# Nanobody design against a DipZ thioredoxin-like domain

A lysine on one of the target's strands offers a binder two things at once: a long hydrocarbon stem to lie against and a charged tip to pair with. Near it are a glutamate and a short proline-glycine-glycine stretch. The target is a DipZ thioredoxin-like C-terminal domain-containing protein from Alphaproteobacteria, possibly just one domain of it, and the binder is a 112-residue nanobody.

Target sequence: MHERPRAELQIRNRLRPNAYRPKGDWTVCKDNATLNQPGGAITCRFHARDLHLVLGPSADDKPPRFKVLVDGKAPGADHGAYIDENGDGTMSDQRLYQLVRQSGAVGGRLFEIQFLDVGAQAFAFTFG

Starting nanobody: EVQLVESGGGLVQAGGSLRLSCVASGITLSGRLLAWYRQPPGNERDWVATIFRGLTFYADSVKGRFTVSRDNAKNTLYLQMNSLEPEDTATYYCWDDEDDIWGQGTLVTVSS

Predicted starting complex, target first:
Amino acid sequence: MHERPRAELQIRNRLRPNAYRPKGDWTVCKDNATLNQPGGAITCRFHARDLHLVLGPSADDKPPRFKVLVDGKAPGADHGAYIDENGDGTMSDQRLYQLVRQSGAVGGRLFEIQFLDVGAQAFAFTFG
Amino acid sequence: EVQLVESGGGLVQAGGSLRLSCVASGITLSGRLLAWYRQPPGNERDWVATIFRGLTFYADSVKGRFTVSRDNAKNTLYLQMNSLEPEDTATYYCWDDEDDIWGQGTLVTVSS
Repeated sequence: MHERPRAELQIRNRLRPNAYRPKGDWTVCKDNATLNQPGGAITCRFHARDLHLVLGPSADDKPPRFKVLVDGKAPGADHGAYIDENGDGTMSDQRLYQLVRQSGAVGGRLFEIQFLDVGAQAFAFTFG
Repeated sequence: EVQLVESGGGLVQAGGSLRLSCVASGITLSGRLLAWYRQPPGNERDWVATIFRGLTFYADSVKGRFTVSRDNAKNTLYLQMNSLEPEDTATYYCWDDEDDIWGQGTLVTVSS
């Protein structure tokens, strides 16, 4: 096996074939994608009160940091339970993370999560 | 017709500096996730640096010595390489995430 790990990860839309896009160098597996280099992101246009994303650290002991943006800005009052109003969070274990909960009227929004450290694994979005 | 073309490589003595350029045609680099990789002779391609939305990230081996930047008016990605070491000898490639496009590379040779 001489394959460059990143070659398989340059396949866009690999987490879900819907309205989301991974950016950066990812290793795509059957059930997840793992970020190989810091600075990657996932974007998703959604129309729901809640946005959840199943995330977890890979084999690394240090929890990856991430930052969430909604429509290009800090989520503010729309922040979910696992991030602050500035959108900052960490993934200390594999779980479903509530990242956005729209506080007012529910509208279509552009979600972005930026991964500041390597080792983030992403599995699935859910919406409520 | 989309291309990334690296330039600025060459032979340099240890401790020296080089600035690599990656000029894009057929696409606009603004807003894109862009990266530099390098492939040392006989080895796999290694990540060097990434720039995205005003954030920059560096491999530990180059942190403090290399700086990635982008000039949107010139549609060009740069890598400023200072305090070069023989271990930096490699072919350097720029990469555009959006379209998964690589340049053909520019060779940097650092003599001891």

Every structure and outcome here is a computed prediction, not a laboratory measurement. Numbering is sequential along each chain and follows no antibody scheme.

At the start, the binder's Leu33, Phe52, Asp97 and Glu98 surround that lysine, target Lys23. In the framework, binder Tyr37 hydrogen-bonds to target Asp25, and binder Trp47 rests on target Gln37 and Pro38. Each round makes replacements in the current lead, the best design so far, and is compared with it.

Round 1. E98F and D100L replace two acids in CDR3. Glu98 forms a salt bridge with target Lys23, while Asp100 only grazes target Arg12. The predicted binding outlook is strongly negative, and no reliable pose emerges. Removing two negative charges beside basic target residues is a plausible cause.

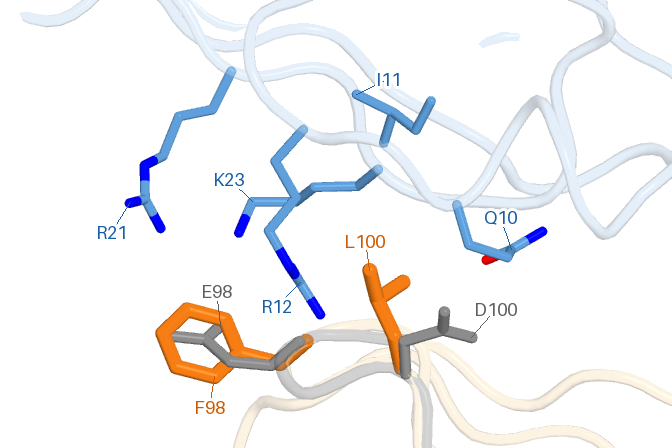
E98F and D100L overlaid on the earlier pose near target Arg12, Arg21 and Lys23, with old side chains gray, new ones orange and target residues blue. Only one of the repeated predictions is pictured each time, with dashes for its possible hydrogen bonds; a bond that most other predictions lack is treated as absent in the text.

Round 2. F57N replaces a CDR2 ring that lies across target Pro38, Gly39 and Leu116. The variant is expected to bind far more weakly than the current lead, and it has no dependable placement. Asparagine probably gives up the ring's cover of this nonpolar patch with nothing to compensate.

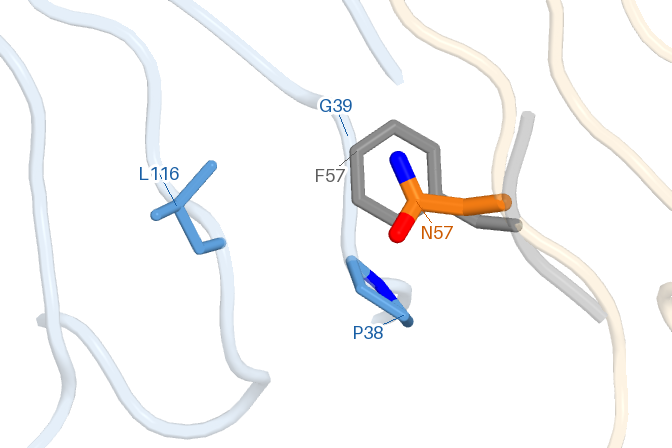
F57N beside target Pro38, Gly39 and Leu116.

Round 3. R53Y and E98D alter two salt bridges, from Arg53 to target Glu112 and from Glu98 to target Lys23. Once both are made, the binder is expected to grip much more loosely, and the model cannot settle on a complex. Tyrosine lacks the charge and aspartate has less reach, so either could be responsible.

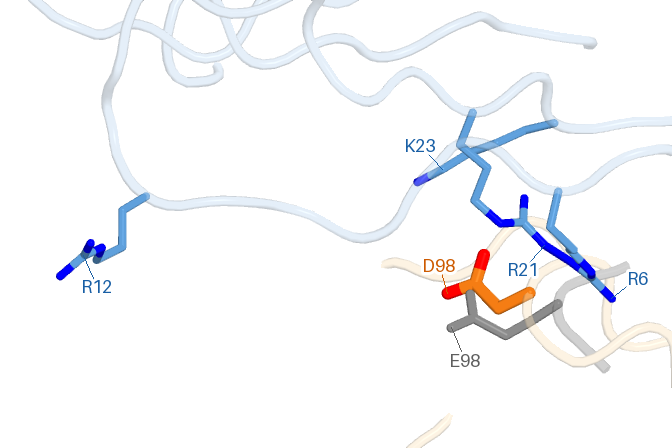
E98D with target Arg12, Arg21 and Lys23.

Round 4. L33I and F57L swap one hydrophobic side chain for another at two positions. Leu33, in CDR1, sits against target Lys23 and Gly24, and Phe57 covers target Pro38, Gly39 and Leu116. The computed outlook is much poorer, with no trustworthy pose. Both positions stay nonpolar, which suggests that shape matters at one or both.

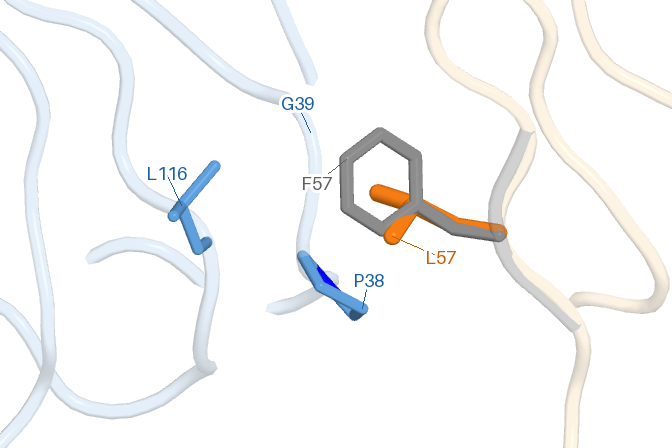
F57L overlaid on the earlier pose at target Pro38, Gly39 and Leu116.

Round 5. R53K changes the base paired with target Glu112, and D96Q changes a CDR3 residue with no lasting target contact. The variant is predicted to bind far more weakly and does not dock convincingly. The contacts do not explain this, since lysine keeps the charge, although Asp96 might help shape its own loop.

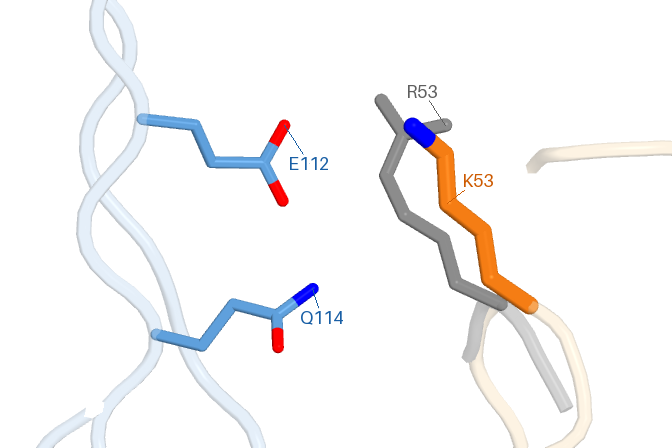
R53K overlaid on the earlier pose near target Glu112 and Gln114.

Round 6. L33M and D97N act beside target Lys23, which both old residues touch. Asp97 also hydrogen-bonds to the backbone of target Gly24 and holds target Arg12 through a salt bridge and a backbone hydrogen bond. The modelled grip is far looser, and the pose is unresolved. Methionine's flexibility or the amide's altered hydrogen bonding could be the cause.

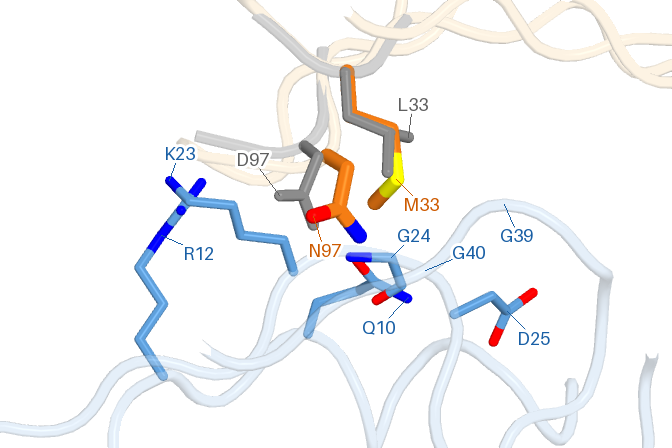
L33M and D97N overlaid on the earlier pose around target Arg12, Lys23 and Gly24.

Round 7. F52Y and F57T change two CDR2 rings, the first resting on target Lys23 and the second on target Pro38, Gly39 and Leu116. The predicted outlook is positive, and this variant becomes the current lead. Tyr52 keeps Lys23, adds target Ala41 and hydrogen-bonds to target Glu112. Thr57 stays on Pro38 and Gly39 and hydrogen-bonds to the Pro38 backbone, while binder Leu55 moves onto Gly39 and Leu116. New polar bonds with the patch still covered probably explain the gain, though neither replacement can be credited alone.

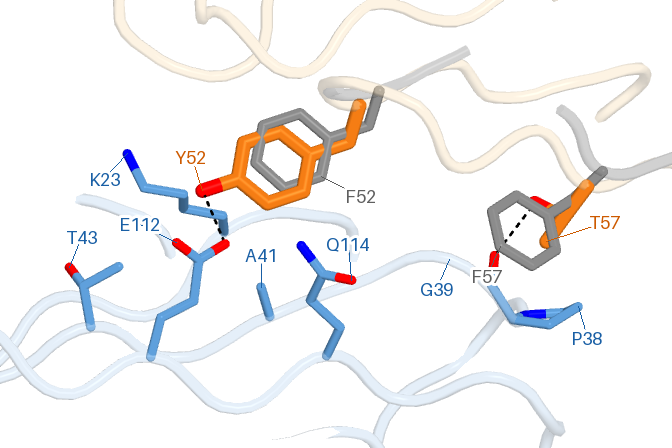
F52Y and F57T among target Lys23, Pro38, Gly39, Ala41 and Glu112.

Round 8. L33Y and D97N replace two residues that touch target Lys23 and Gly24, with Asp97 bonded to the Gly24 backbone. Predicted binding is far weaker than the current lead's, and no credible pose is found. Tyrosine may be too bulky here, but D97N also figures in round 6 and remains a suspect.

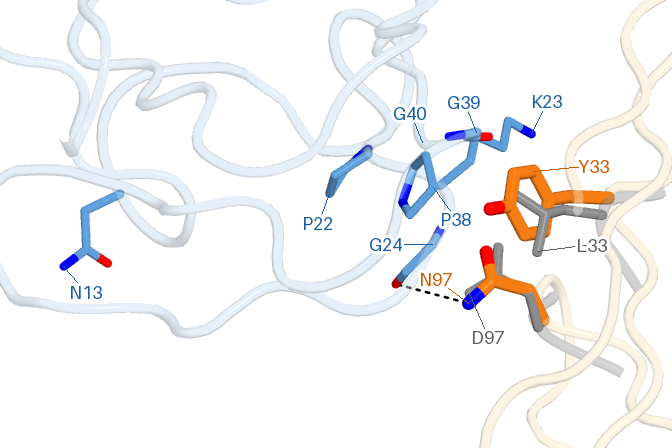
L33Y and D97N near target Lys23, Gly24, Gly39 and Gly40.

Round 9. L33I reshapes the side chain on target Lys23 and Gly24, and R53H replaces the partner of target Glu112. With both made, the expected hold is much looser and the placement uncertain. Histidine is short and mostly neutral, so it is probably a poor partner for the glutamate, and isoleucine's branching may add to the loss.

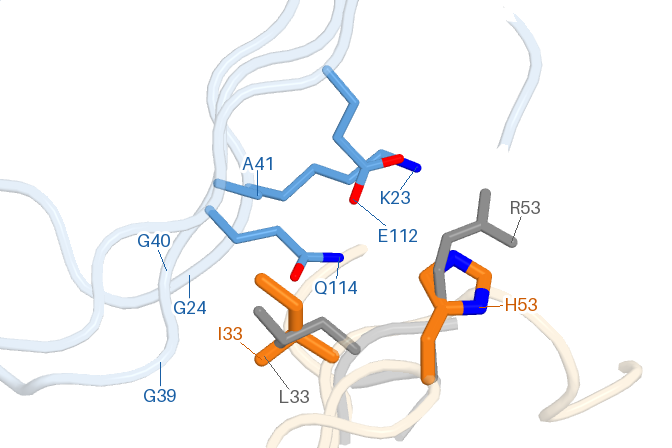
L33I and R53H with target Lys23, Gly24 and Glu112.

Round 10. L33A trims the leucine lying on target Lys23 and Gly24. The computed outlook is sharply negative, with no stable arrangement of the pair. This isolates position 33: a methyl group probably leaves a gap that the target's glycines, having no side chains, cannot fill.

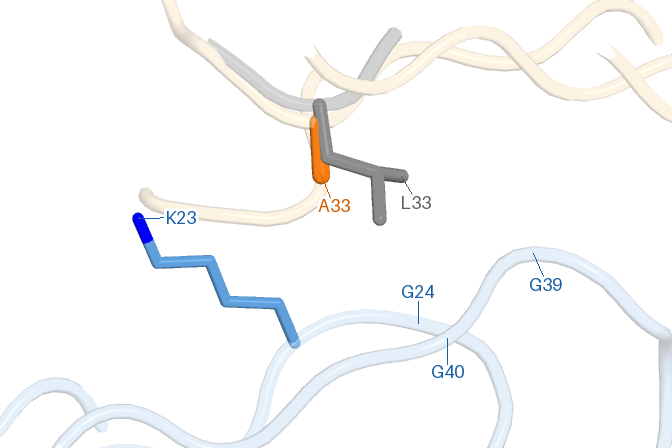
L33A facing target Lys23, Gly24, Gly39 and Gly40.

Round 11. Y52L replaces the ring that touches target Lys23 and Ala41 and bonds to target Glu112. T57H replaces the threonine on target Pro38 and Gly39. The variant is predicted to bind far more weakly, and its position cannot be pinned down. Leucine has neither a flat face nor a hydroxyl, a likely cost, though histidine may also fit badly.

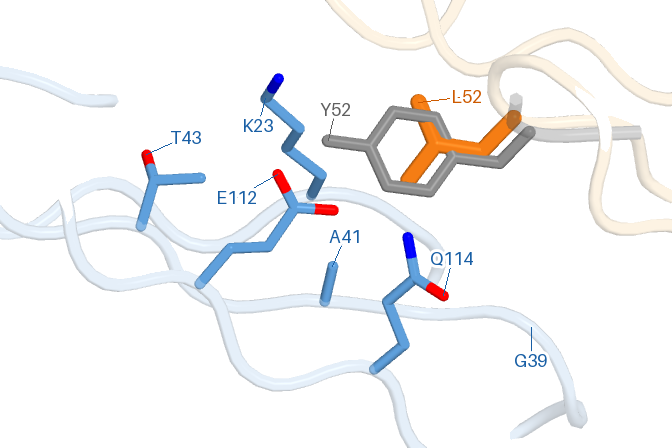
Y52L near target Lys23, Ala41 and Glu112.

Round 12. R53K and L55Y change the arginine paired with target Glu112 and the leucine on target Gly39 and Leu116. The binder is expected to grip more loosely than the current lead. Lys53 keeps the salt bridge, and Tyr55 touches target Lys67, Gln114 and Leu116, hydrogen-bonding to Gln114. However, the pose shifts, and binder positions 55 and 57 both leave Gly39. The new contacts may come at the price of poorer seating.

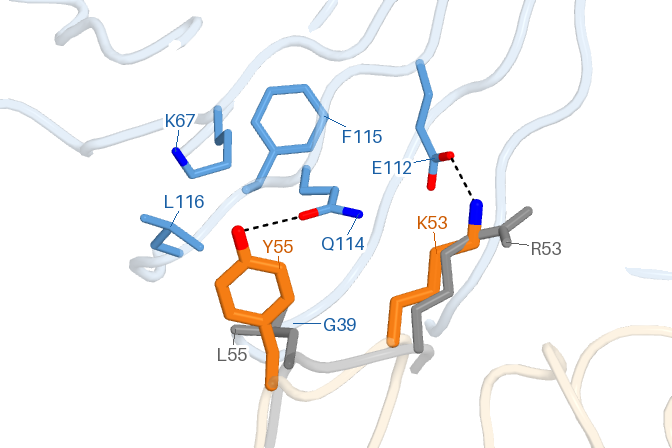
R53K and L55Y with target Gly39, Lys67, Glu112, Gln114 and Leu116.

Round 13. T50P replaces a CDR2 residue that only brushes target Pro38 and Gly39, and R53F replaces the arginine paired with target Glu112. The modelled outlook is very poor, and no firm pose results. Phenylalanine cannot form the salt bridge, and proline may distort the binder's backbone.

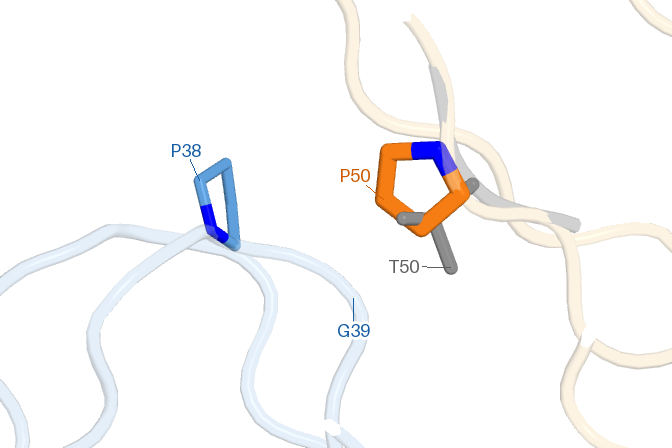
T50P overlaid on the earlier pose beside target Pro38 and Gly39.

Round 14. R53K alone changes the side chain paired with target Glu112. The variant is predicted to bind more strongly, and it becomes the current lead. Lysine keeps the same salt bridge, so the contacts do not explain the gain. The result does point to L55Y as the liability in round 12 and, less surely because the background differs, to D96Q in round 5.

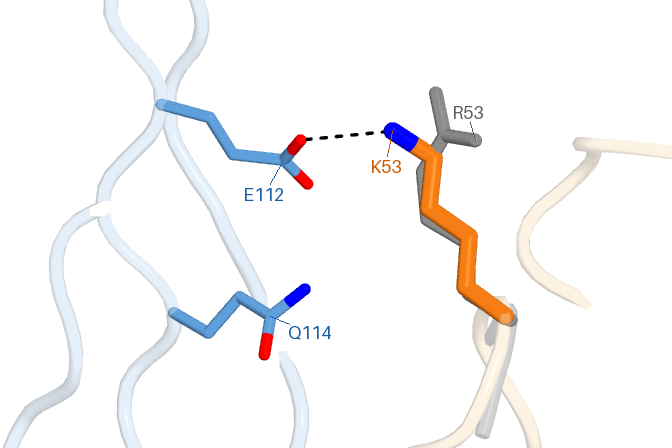
R53K beside target Glu112 and Gln114.

Round 15. D97S shortens the residue that leans on target Lys23 and bonds to the backbone of target Gly24. The predicted grip is looser than the current lead's. Ser97 keeps the Gly24 bond but leaves Lys23. As the pose shifts, binder Leu33 reaches target Gly40, binder Tyr37 bonds to target Asp25, and binder Glu98 pairs with Lys23. In this background those gains apparently do not make up for the lost aspartate.

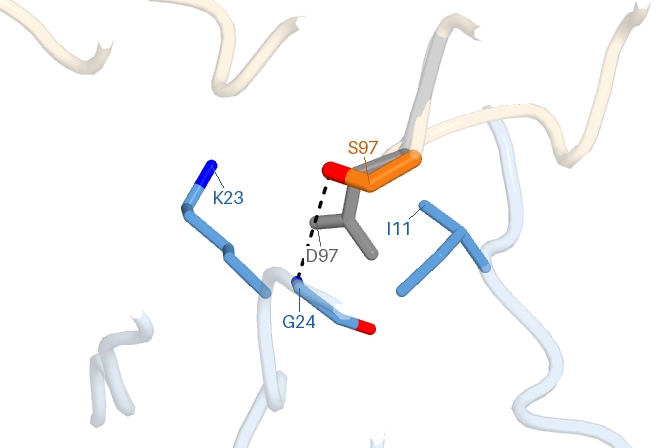
D97S near target Lys23 and Gly24, with the old binder overlaid on the new pose.

Round 16. T57W and D97S replace the threonine bonded to the backbone of target Pro38 and the aspartate on target Lys23 and Gly24. The computed outlook is positive, and the pair is carried forward as the current lead. Trp57 spans target Pro38, Gly39 and Leu116 and hydrogen-bonds to the Leu116 backbone, taking over the patch from binder Leu55. Ser97 bonds to Gly24 and nestles against it. In the shifted pose, binder Leu33 gains target Gly40, and binder Tyr37 and Trp95 engage target Asp25. Since D97S alone is unfavorable, tryptophan makes the difference, probably by combining broad cover with a hydrogen-bond donor. Whether it needs the serine is untested.

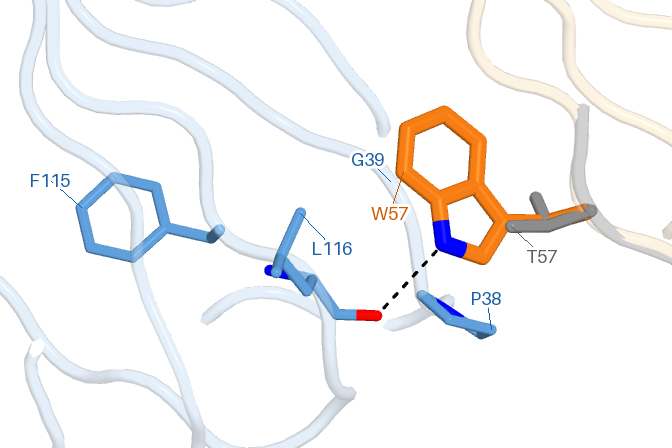
T57W over target Pro38, Gly39 and Leu116, with the old binder overlaid on the new pose.

Round 17. L33Y enlarges the residue on target Lys23, Gly24 and Gly40, and L55E puts a charge where leucine now only skims target Gln114 and Leu116. Binding is predicted to be far weaker. Tyr33 keeps the old contacts and adds a hydrogen bond to the backbone of target Gly39, while Glu55 finds no steady partner. The pose shifts, pulling binder Trp57 off Leu116 and binder Trp95 off target Asp25. The larger ring may wedge the surfaces apart, though the new acid could also contribute.

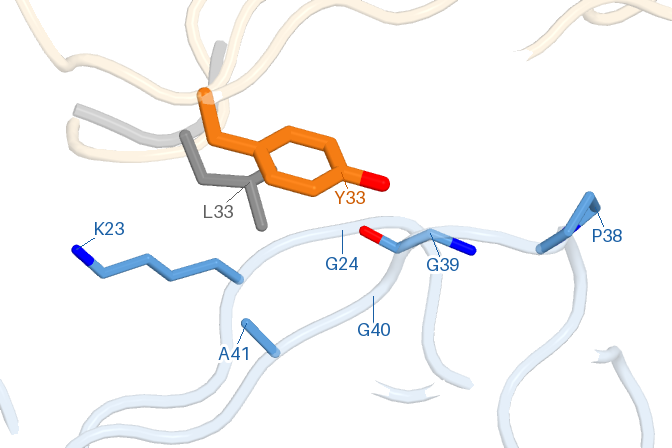
L33Y against target Lys23, Gly24, Gly39 and Gly40.

Round 18. E98Y replaces the glutamate that lies along target Lys23 and forms a salt bridge with it. Once it is made, the binder is expected to hold on far more loosely. Tyr98 rests on target Arg21 instead, and that contact seems a poor substitute for the charge pair.

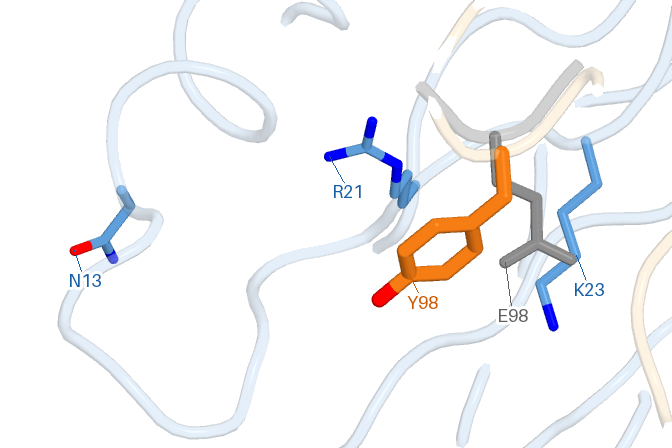
E98Y near target Arg21 and Lys23.

Round 19. T50S trims a residue that scarcely meets target Pro38 and Gly39. Y52Q replaces the ring that touches target Lys23, Ala41, Glu112 and Gln114 and bonds to Glu112. The modelled outlook is strongly negative, with no believable pose. Glutamine can hydrogen-bond but lacks the ring's surface, making Y52Q the likelier cause, though it is not isolated.

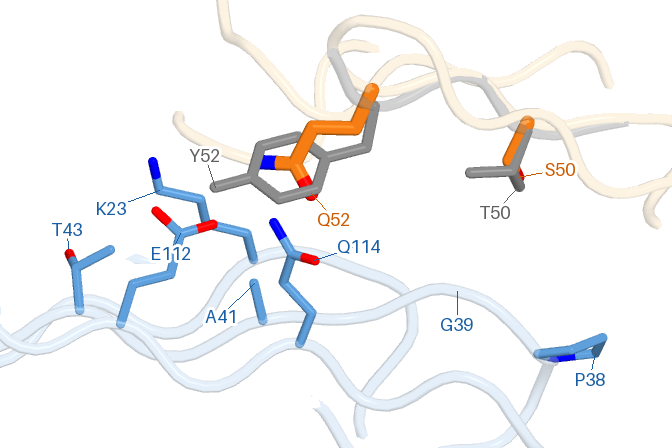
T50S and Y52Q overlaid on the earlier pose near target Lys23, Pro38, Ala41 and Glu112.

The best design overall comes from round 16 and carries F52Y, R53K, F57W and D97S relative to the start. It is predicted to bind far better than the starting nanobody, and its interface is modelled with confidence.

Final nanobody: EVQLVESGGGLVQAGGSLRLSCVASGITLSGRLLAWYRQPPGNERDWVATIYKGLTWYADSVKGRFTVSRDNAKNTLYLQMNSLEPEDTATYYCWDSEDDIWGQGTLVTVSS

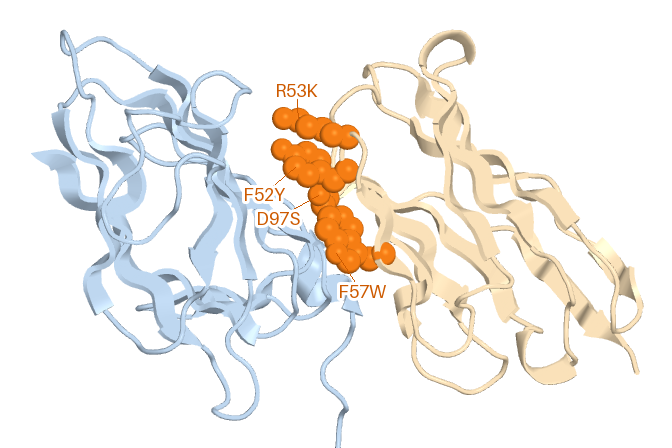
The whole final complex, with the target pale blue, the binder pale orange and side chains that differ from the start as orange spheres.

The predictions favor a binder that surrounds target Lys23, with leucine at position 33 and tyrosine at 52 lying against it and glutamate at 98 meeting its charge. At target Glu112 they favor the Tyr52 hydroxyl and a positive residue at 53, lysine over arginine. The patch of target Pro38, Gly39 and Leu116 is best served by tryptophan at 57, which both covers it and bonds to backbone. Binder Tyr37, Trp47 and Trp95 complete the interface but are never varied, and serine at 97 is supported only alongside Trp57.

The clearest things to avoid, by these predictions, are alanine at 33, asparagine at 57 and tyrosine at 98 or 55. Other replacements at 33, neutral residues at 53 and nonaromatic ones at 52 also fare badly, though only in combinations. An added hydrogen bond is not expected to help if the binder loses its seat on the Pro38, Gly39 and Leu116 patch to make it.